Shaping a minibinder for a Pseudomonas DUF2971 protein

A lone tryptophan stands out among the phenylalanines, leucines and charged residues of a mostly helical site on the target, a DUF2971 domain-containing protein from Pseudomonas. The binder has 63 residues and two helices. Every structure and every effect on binding described here comes from computation, with no experiment behind it.

Target: MDENGVARVYHFCSTKYGLENIRNRRLKIATIMELNDPFELLAYDLNKQELRRVAKELKVTFADKFGLICFSRSFRSPVQWAHYGDKHKGICLGFDIDKEALHKISYTSARKRIENDNLSKDNAYNWFLEFLTTKHRSWSYEKEERLMKRLDTCERAGVLYFSKFCEAMKLQQVIVGCESNVSGAELRDALGEELREVSIFKVRPAFSKFEMVRNKSIAL

Starting binder: MPDGETDEERRRRRRRIARRARRRFRRRVEELFARDTGESVGEYPRQFFEFFLDYLKIVLKNL

Modelled complex:
Amino acid sequence: MDENGVARVYHFCSTKYGLENIRNRRLKIATIMELNDPFELLAYDLNKQELRRVAKELKVTFADKFGLICFSRSFRSPVQWAHYGDKHKGICLGFDIDKEALHKISYTSARKRIENDNLSKDNAYNWFLEFLTTKHRSWSYEKEERLMKRLDTCERAGVLYFSKFCEAMKLQQVIVGCESNVSGAELRDALGEELREVSIFKVRPAFSKFEMVRNKSIAL
Amino acid sequence: MPDGETDEERRRRRRRIARRARRRFRRRVEELFARDTGESVGEYPRQFFEFFLDYLKIVLKNL
Repeated sequence: MDENGVARVYHFCSTKYGLENIRNRRLKIATIMELNDPFELLAYDLNKQELRRVAKELKVTFADKFGLICFSRSFRSPVQWAHYGDKHKGICLGFDIDKEALHKISYTSARKRIENDNLSKDNAYNWFLEFLTTKHRSWSYEKEERLMKRLDTCERAGVLYFSKFCEAMKLQQVIVGCESNVSGAELRDALGEELREVSIFKVRPAFSKFEMVRNKSIAL
Repeated sequence: MPDGETDEERRRRRRRIARRARRRFRRRVEELFARDTGESVGEYPRQFFEFFLDYLKIVLKNL
């Protein structure tokens, strides 16, 4: 649902964590240290030891103050269900989020050079944000978008941080993996009356394309 | 750029400069987040990256 500054974006998880997220009306915030791409913060040419130290410091200090929630623009990729949806046994949560709050991942085949004359205070925010939002093109199937959060404004539970559902991050869909055993009754119980308008559907492999589609023969 | 400096002396100087810049960056970040006495102020991601730019430029200048 991409209408006038709102995007529909998708968060894959296991059934267990998905149900916890729904029941508690929240998503877990990840640190940049928890991301699955070993090239996170390595999108730039780091052939000098001093630059590698600087990149490490950026990662560590950013993770201490900020966290991320990772979304995809699509629920249809079989690879995403395999990697992030508990091998197709999990669920995928569809949210409406303002486009201005989302940072789209840029996918590239080449690492950028860091040059002193390219950087000024006028472009620093966008340049370093791009540094945090660039991945190798082999990850492009993710169609990733990131929501950045200040950790000191987020709900804590022990050592973990969470972002609550709200009008700025509104749950709209629960999408069930093709290998999932979760029942509609269990999902409706977790949603409760407050979230009764949230749609639920299960996916299946499409008949003629390599994508996951709504399974209209199954009602949850 | 020092005249007559050995390669090892240059590397030590670069490390000292980089460590000082890193400590300053860490202090500025902590000061930024400490100034918020329970209320949201400023654009913390923008200021964070501006402080980081200052750190990066010092390192780049001394490579």

Each variant carries substitutions in the parent sequence, the best binder so far.

What happens with Y44F, P45R, L53A and V59I? Prediction: the set is strongly deleterious. In the parent's second helix, Pro45 rests on target Phe66, Tyr125 and Met148, and Leu53 on target Leu119, Ala124 and Phe128. A bulky charge at the first spot and a shortened side chain at the second may spoil the fit, but the variant has no reliable pose to inspect.

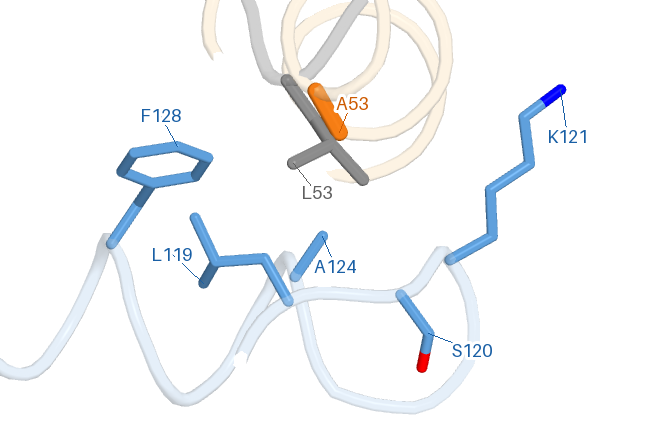
L53A overlaid on the parent's pose near target Leu119, Ala124 and Phe128, with the old side chain gray, the new one orange and target residues blue. Only one of the repeated predictions is pictured each time, with dashes for its possible hydrogen bonds; the description keeps to bonds found in a majority of the models.

How do F33Y, F48Q, L56I and L60K fare? Prediction: they sharply diminish binding. Binder Phe48, in the second helix, normally nestles against target Leu58, Thr61, Phe62 and Phe66, while binder Leu60 meets target Ile114. Polar replacements probably suit these greasy surfaces poorly, though no dependable pose emerges.

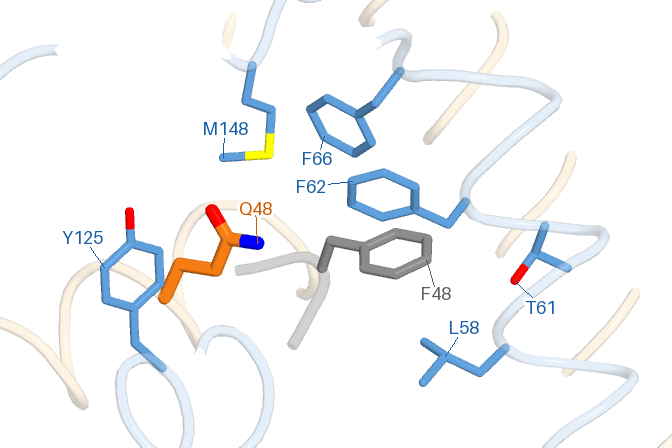
F48Q overlaid on the parent's pose beside target Leu58, Phe62 and Phe66.

What about just F48N and L60K? Prediction: the pair is highly deleterious. The binding arrangement is again uncertain. Making these two hydrophobic positions polar is enough for a large predicted loss, although their shares cannot be separated.

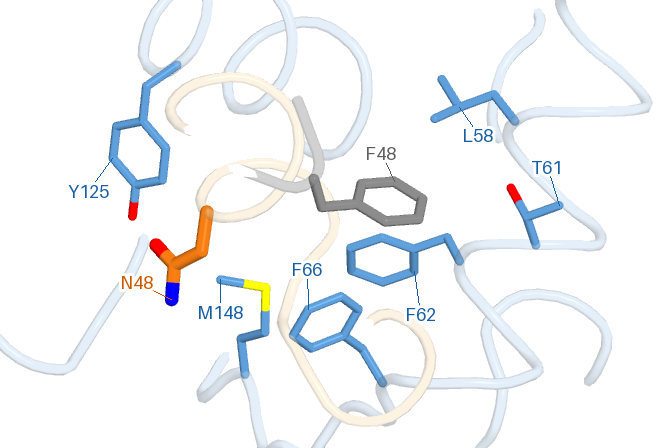
F48N overlaid on the parent's pose beside target Leu58, Phe62 and Phe66.

What follows from F52L, L56E, L60K and L63F? Prediction: binding is greatly diminished. Along the parent's second helix, Phe52 covers target Val54, Leu58 and Phe128, and Leu56 touches target Ile114 and Phe128. Burying glutamate there would likely be costly, but the pose is unresolved and L60K is also present.

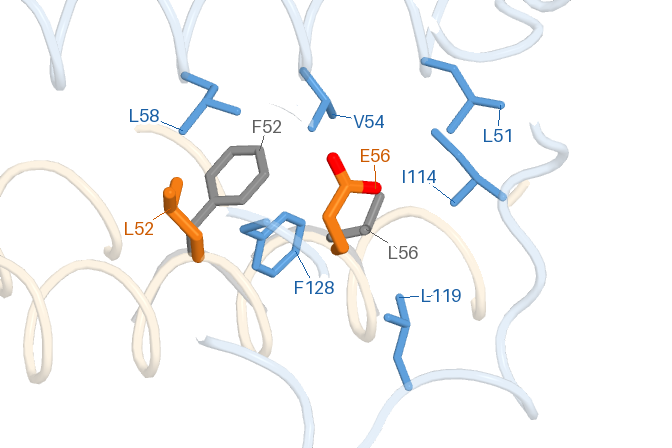
F52L and L56E overlaid on the parent's pose near target Val54, Leu58, Ile114 and Phe128.

How does the binder respond to R14Q, F49E and L63K? Prediction: the combination is strongly deleterious. Binder Phe49, in the second helix, lies against target Phe62, Tyr125, Phe128 and Leu132. Glutamate keeps only Tyr125 and Phe128, bringing a charge among aromatic rings. The binder's terminal Lys63 also approaches target Lys48, so repulsion may add to the cost.

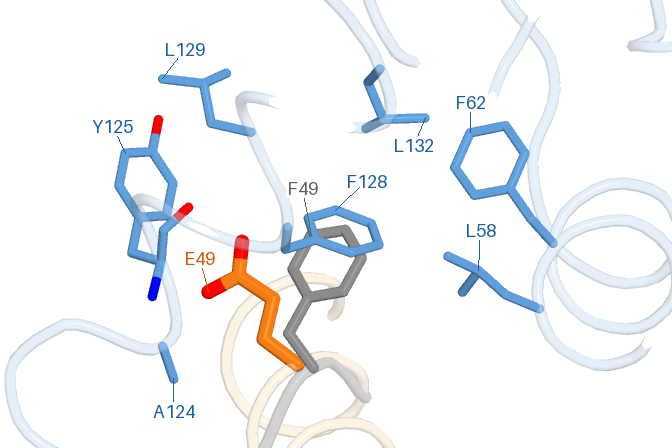
F49E among target Phe62, Tyr125, Phe128 and Leu132.

What do D36N and T37P do in the loop between the helices? Prediction: they boost binding. Binder Asp36 trades its salt bridge to target Arg150 for a backbone hydrogen bond from Asn36, and Pro37 grazes the same arginine. Binder Val41 and Leu60 gain contact with target Phe66 and Leu51, respectively. Proline may steady the loop. This variant becomes the parent sequence.

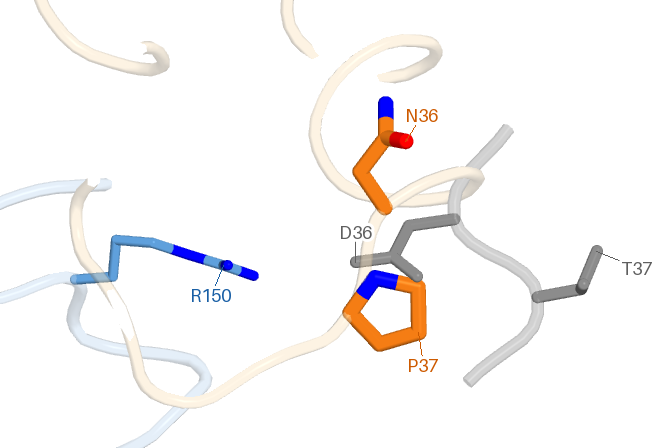
D36N and T37P beside target Arg150.

What is the effect of P45G, F52I and K57R? Prediction: together they are beneficial. Binder Gly45 only brushes the target, Ile52 keeps target Val54 and Leu58 but loses Phe128, and Arg57 retains a hydrogen bond to the backbone of target Leu119. Meanwhile, binder Phe49 leaves target Tyr125 and reaches Ala124, Trp127 and Phe131. The smaller side chains may let its ring settle in better. All three substitutions carry forward.

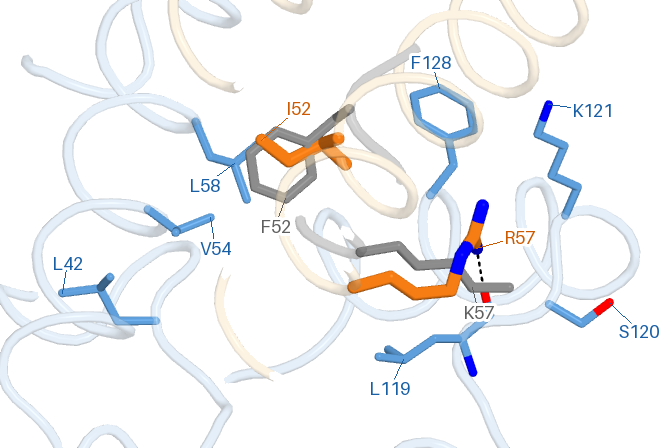
F52I and K57R near target Val54, Leu58, Leu119 and Phe128.

Where do F33Y and L56V lead? Prediction: they diminish binding. In the first helix, binder Tyr33 gains hydrogen bonds with target Arg150 and Asp152 but leaves Phe66. Binder Val56 keeps target Leu119 while losing Val54 and Ile114. The new polar bonds apparently do not repay the lost packing.

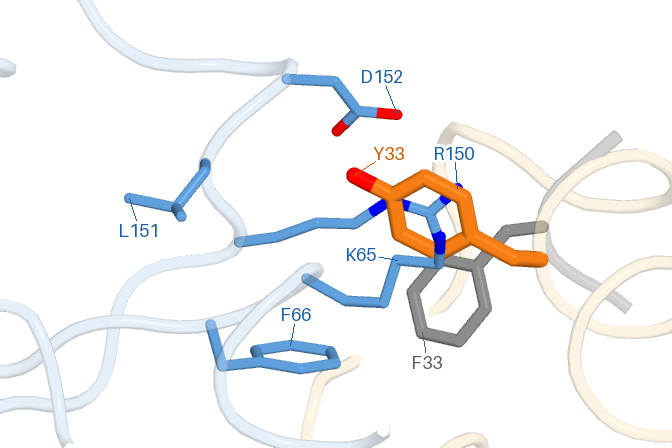
F33Y near target Lys65, Phe66, Arg150 and Asp152.

How do R22G, G42W, G45V and E50Y perform? Prediction: the set is deleterious. Binder Trp42 reaches target His103, Leu129 and Met148, Val45 meets target Phe66, and Tyr50 keeps target Lys121 but loses Ala124. In the first helix, binder Gly22, Phe25 and Arg26 no longer pack against target Glu57. Glycine may weaken that helix, or the added bulk may displace the binder.

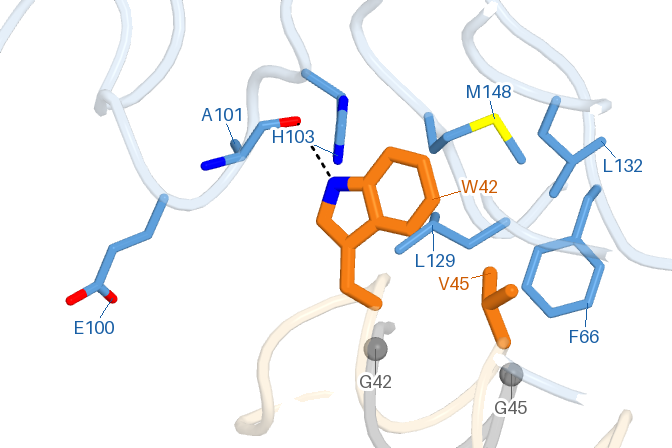
G42W and G45V near target Phe66, His103, Leu129 and Met148.

What comes of F49Y and L56R? Prediction: binding is sharply diminished. The parent's Phe49 is surrounded by target Leu58, Phe62, Trp127, Phe128 and Phe131, and its Leu56 by target Val54, Ile114 and Leu119. A hydroxyl and a positive charge may both be unwelcome in such nonpolar settings, but no trustworthy pose is available.

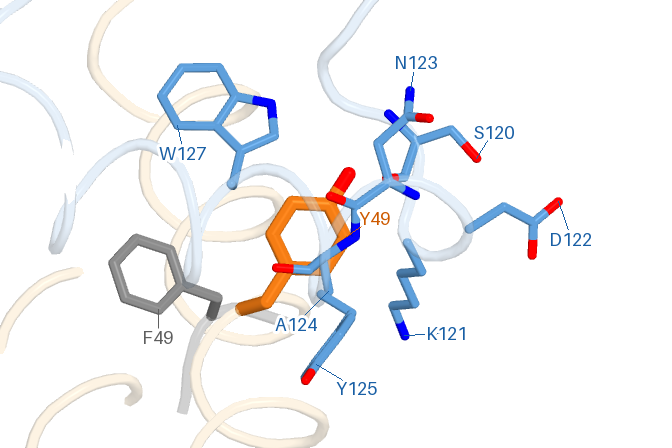
F49Y overlaid on the parent's pose near target Ala124, Tyr125 and Trp127.

What happens with R46E, F49L and R57M? Prediction: they are highly deleterious. The substitutions reverse a charge beside target Tyr125, remove the ring from the aromatic pocket, and replace the arginine that bonds to target Leu119. Any of these could matter, and the uncertain pose cannot distinguish them.

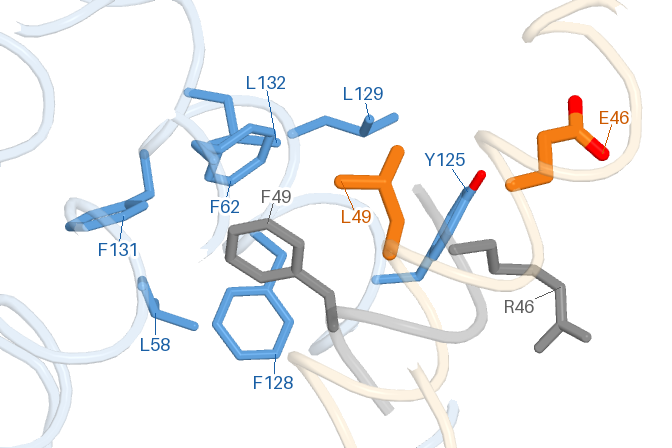
F49L and R46E near target Phe62, Tyr125, Phe128 and Phe131.

How do F33Y, E50Q and L60N turn out? Prediction: they greatly diminish binding. In the parent, Phe33 touches target Lys65 and Phe66, Glu50 adjoins target Lys121, and Leu60 rests on target Leu51. Losing a complementary charge or a hydrophobic contact could be responsible, though the variant's placement is unreliable.

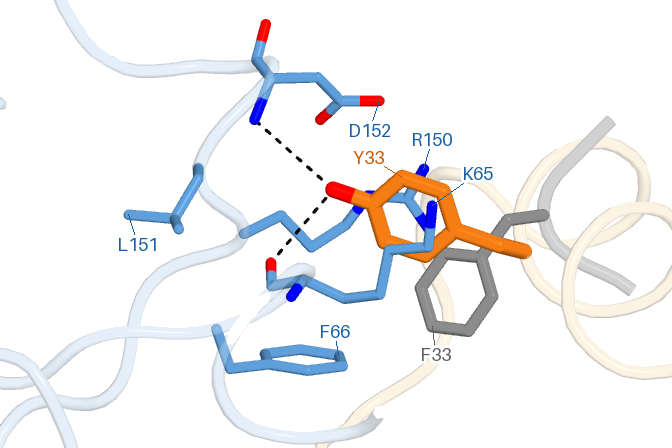
F33Y near target Lys65, Phe66, Arg150 and Asp152.

What about V41A, Y44M, R46V and I52F? Prediction: this combination is beneficial. Binder Ala41 keeps target Met148 and Lys149, Met44 takes over the tyrosine's contacts with target Phe66 and Arg150, and Val46 stays on target Tyr125. The restored Phe52 and binder Leu56 now both reach target Trp127. Better packing around that tryptophan is a plausible explanation, though no substitution is tested alone. This variant is the new parent sequence.

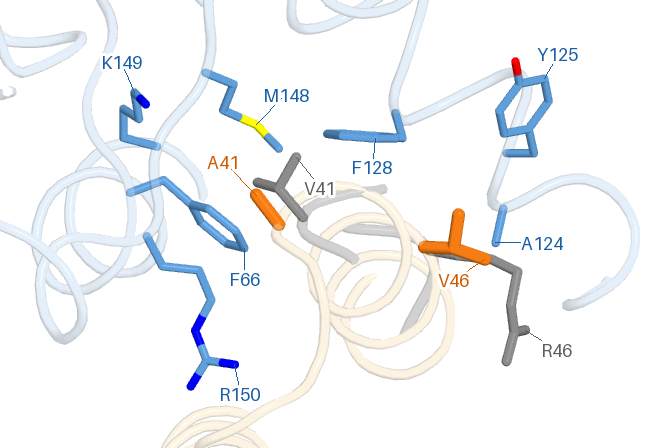
V41A and R46V near target Tyr125, Met148 and Lys149.

What results from F48I, Y55F, V59K and L63H? Prediction: binding is diminished. Binder Ile48 holds target Phe62 and Phe66 but loses Leu58 and Thr61, suggesting that hydrophobicity alone cannot replace the ring's reach. Binder Phe55 and Lys59 stay on target Val54, while His63 scarcely meets target Glu50.

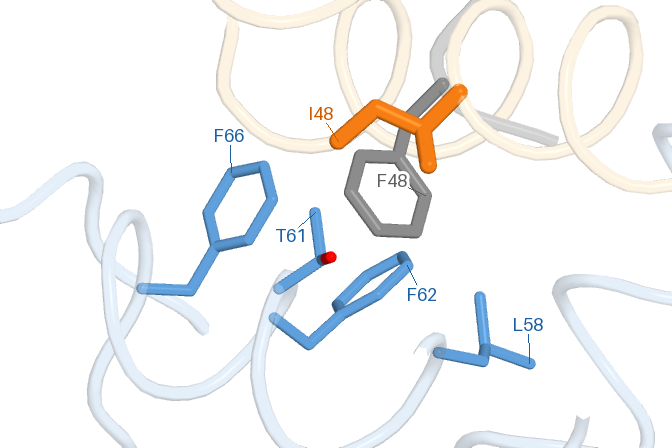
F48I beside target Leu58, Thr61, Phe62 and Phe66.

How do R26K, F48Q and F52W fare? Prediction: they are strongly deleterious. Binder Lys26 preserves the salt bridge to target Glu57. Binder Gln48 hydrogen-bonds to target Thr61 but abandons Leu58 and Phe66, and binder Trp52 bonds to the backbone of target Val54. Binder positions 52, 53 and 56 all lose target Trp127. Hydrogen bonds again seem a poor exchange for nonpolar packing.

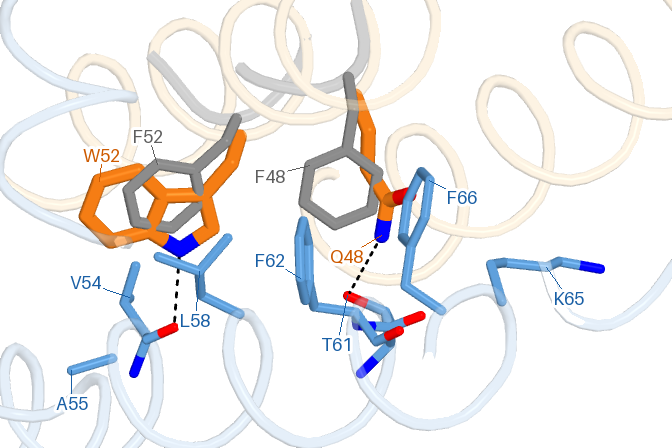
F48Q and F52W near target Val54, Leu58, Thr61 and Phe66.

The best design carries D36N, T37P, V41A, Y44M, P45G, R46V and K57R. It is predicted to bind far better than the starting binder, and its interface is modelled with confidence.

Final binder: MPDGETDEERRRRRRRIARRARRRFRRRVEELFARNPGESAGEMGVQFFEFFLDYLRIVLKNL

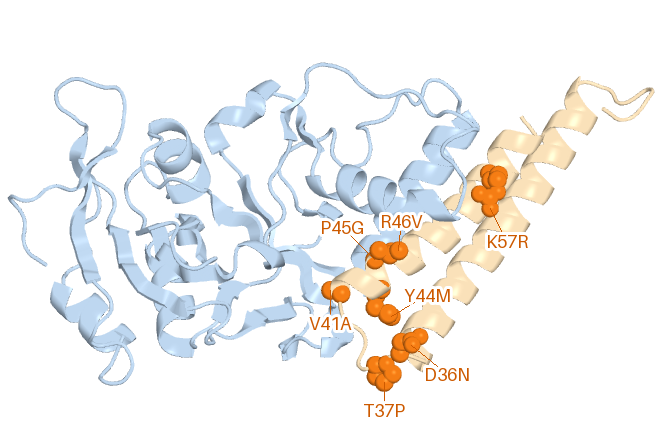
The final complex, with the target pale blue, the binder pale orange and side chains that differ from the start as orange spheres.

For this target, the predictions favor a hydrophobic face on the binder's second helix. Phenylalanine at 48 covers target Leu58, Phe62 and Phe66, and phenylalanine at 49 fits among target Phe62, Trp127, Phe128 and Phe131. Position 52 accepts isoleucine or phenylalanine, the latter reaching target Trp127. Leucines at 53, 56 and 60 line target Leu119, with small residues at 41 and 45 near the helix's start.

Around this core, the predictions favor binder Arg26 and Glu30 paired with target Glu57 and Lys65, Phe33 against target Phe66, Asn36 and Pro37 beside target Arg150, and Arg57 bonded to the backbone of target Leu119. They disfavor polar or charged side chains at 48, 49, 56 and 60, smaller ones at 48, 49, 53 and 56, and hydrogen bonds gained at the expense of packing. Because every variant combines substitutions, each single-position preference remains an inference.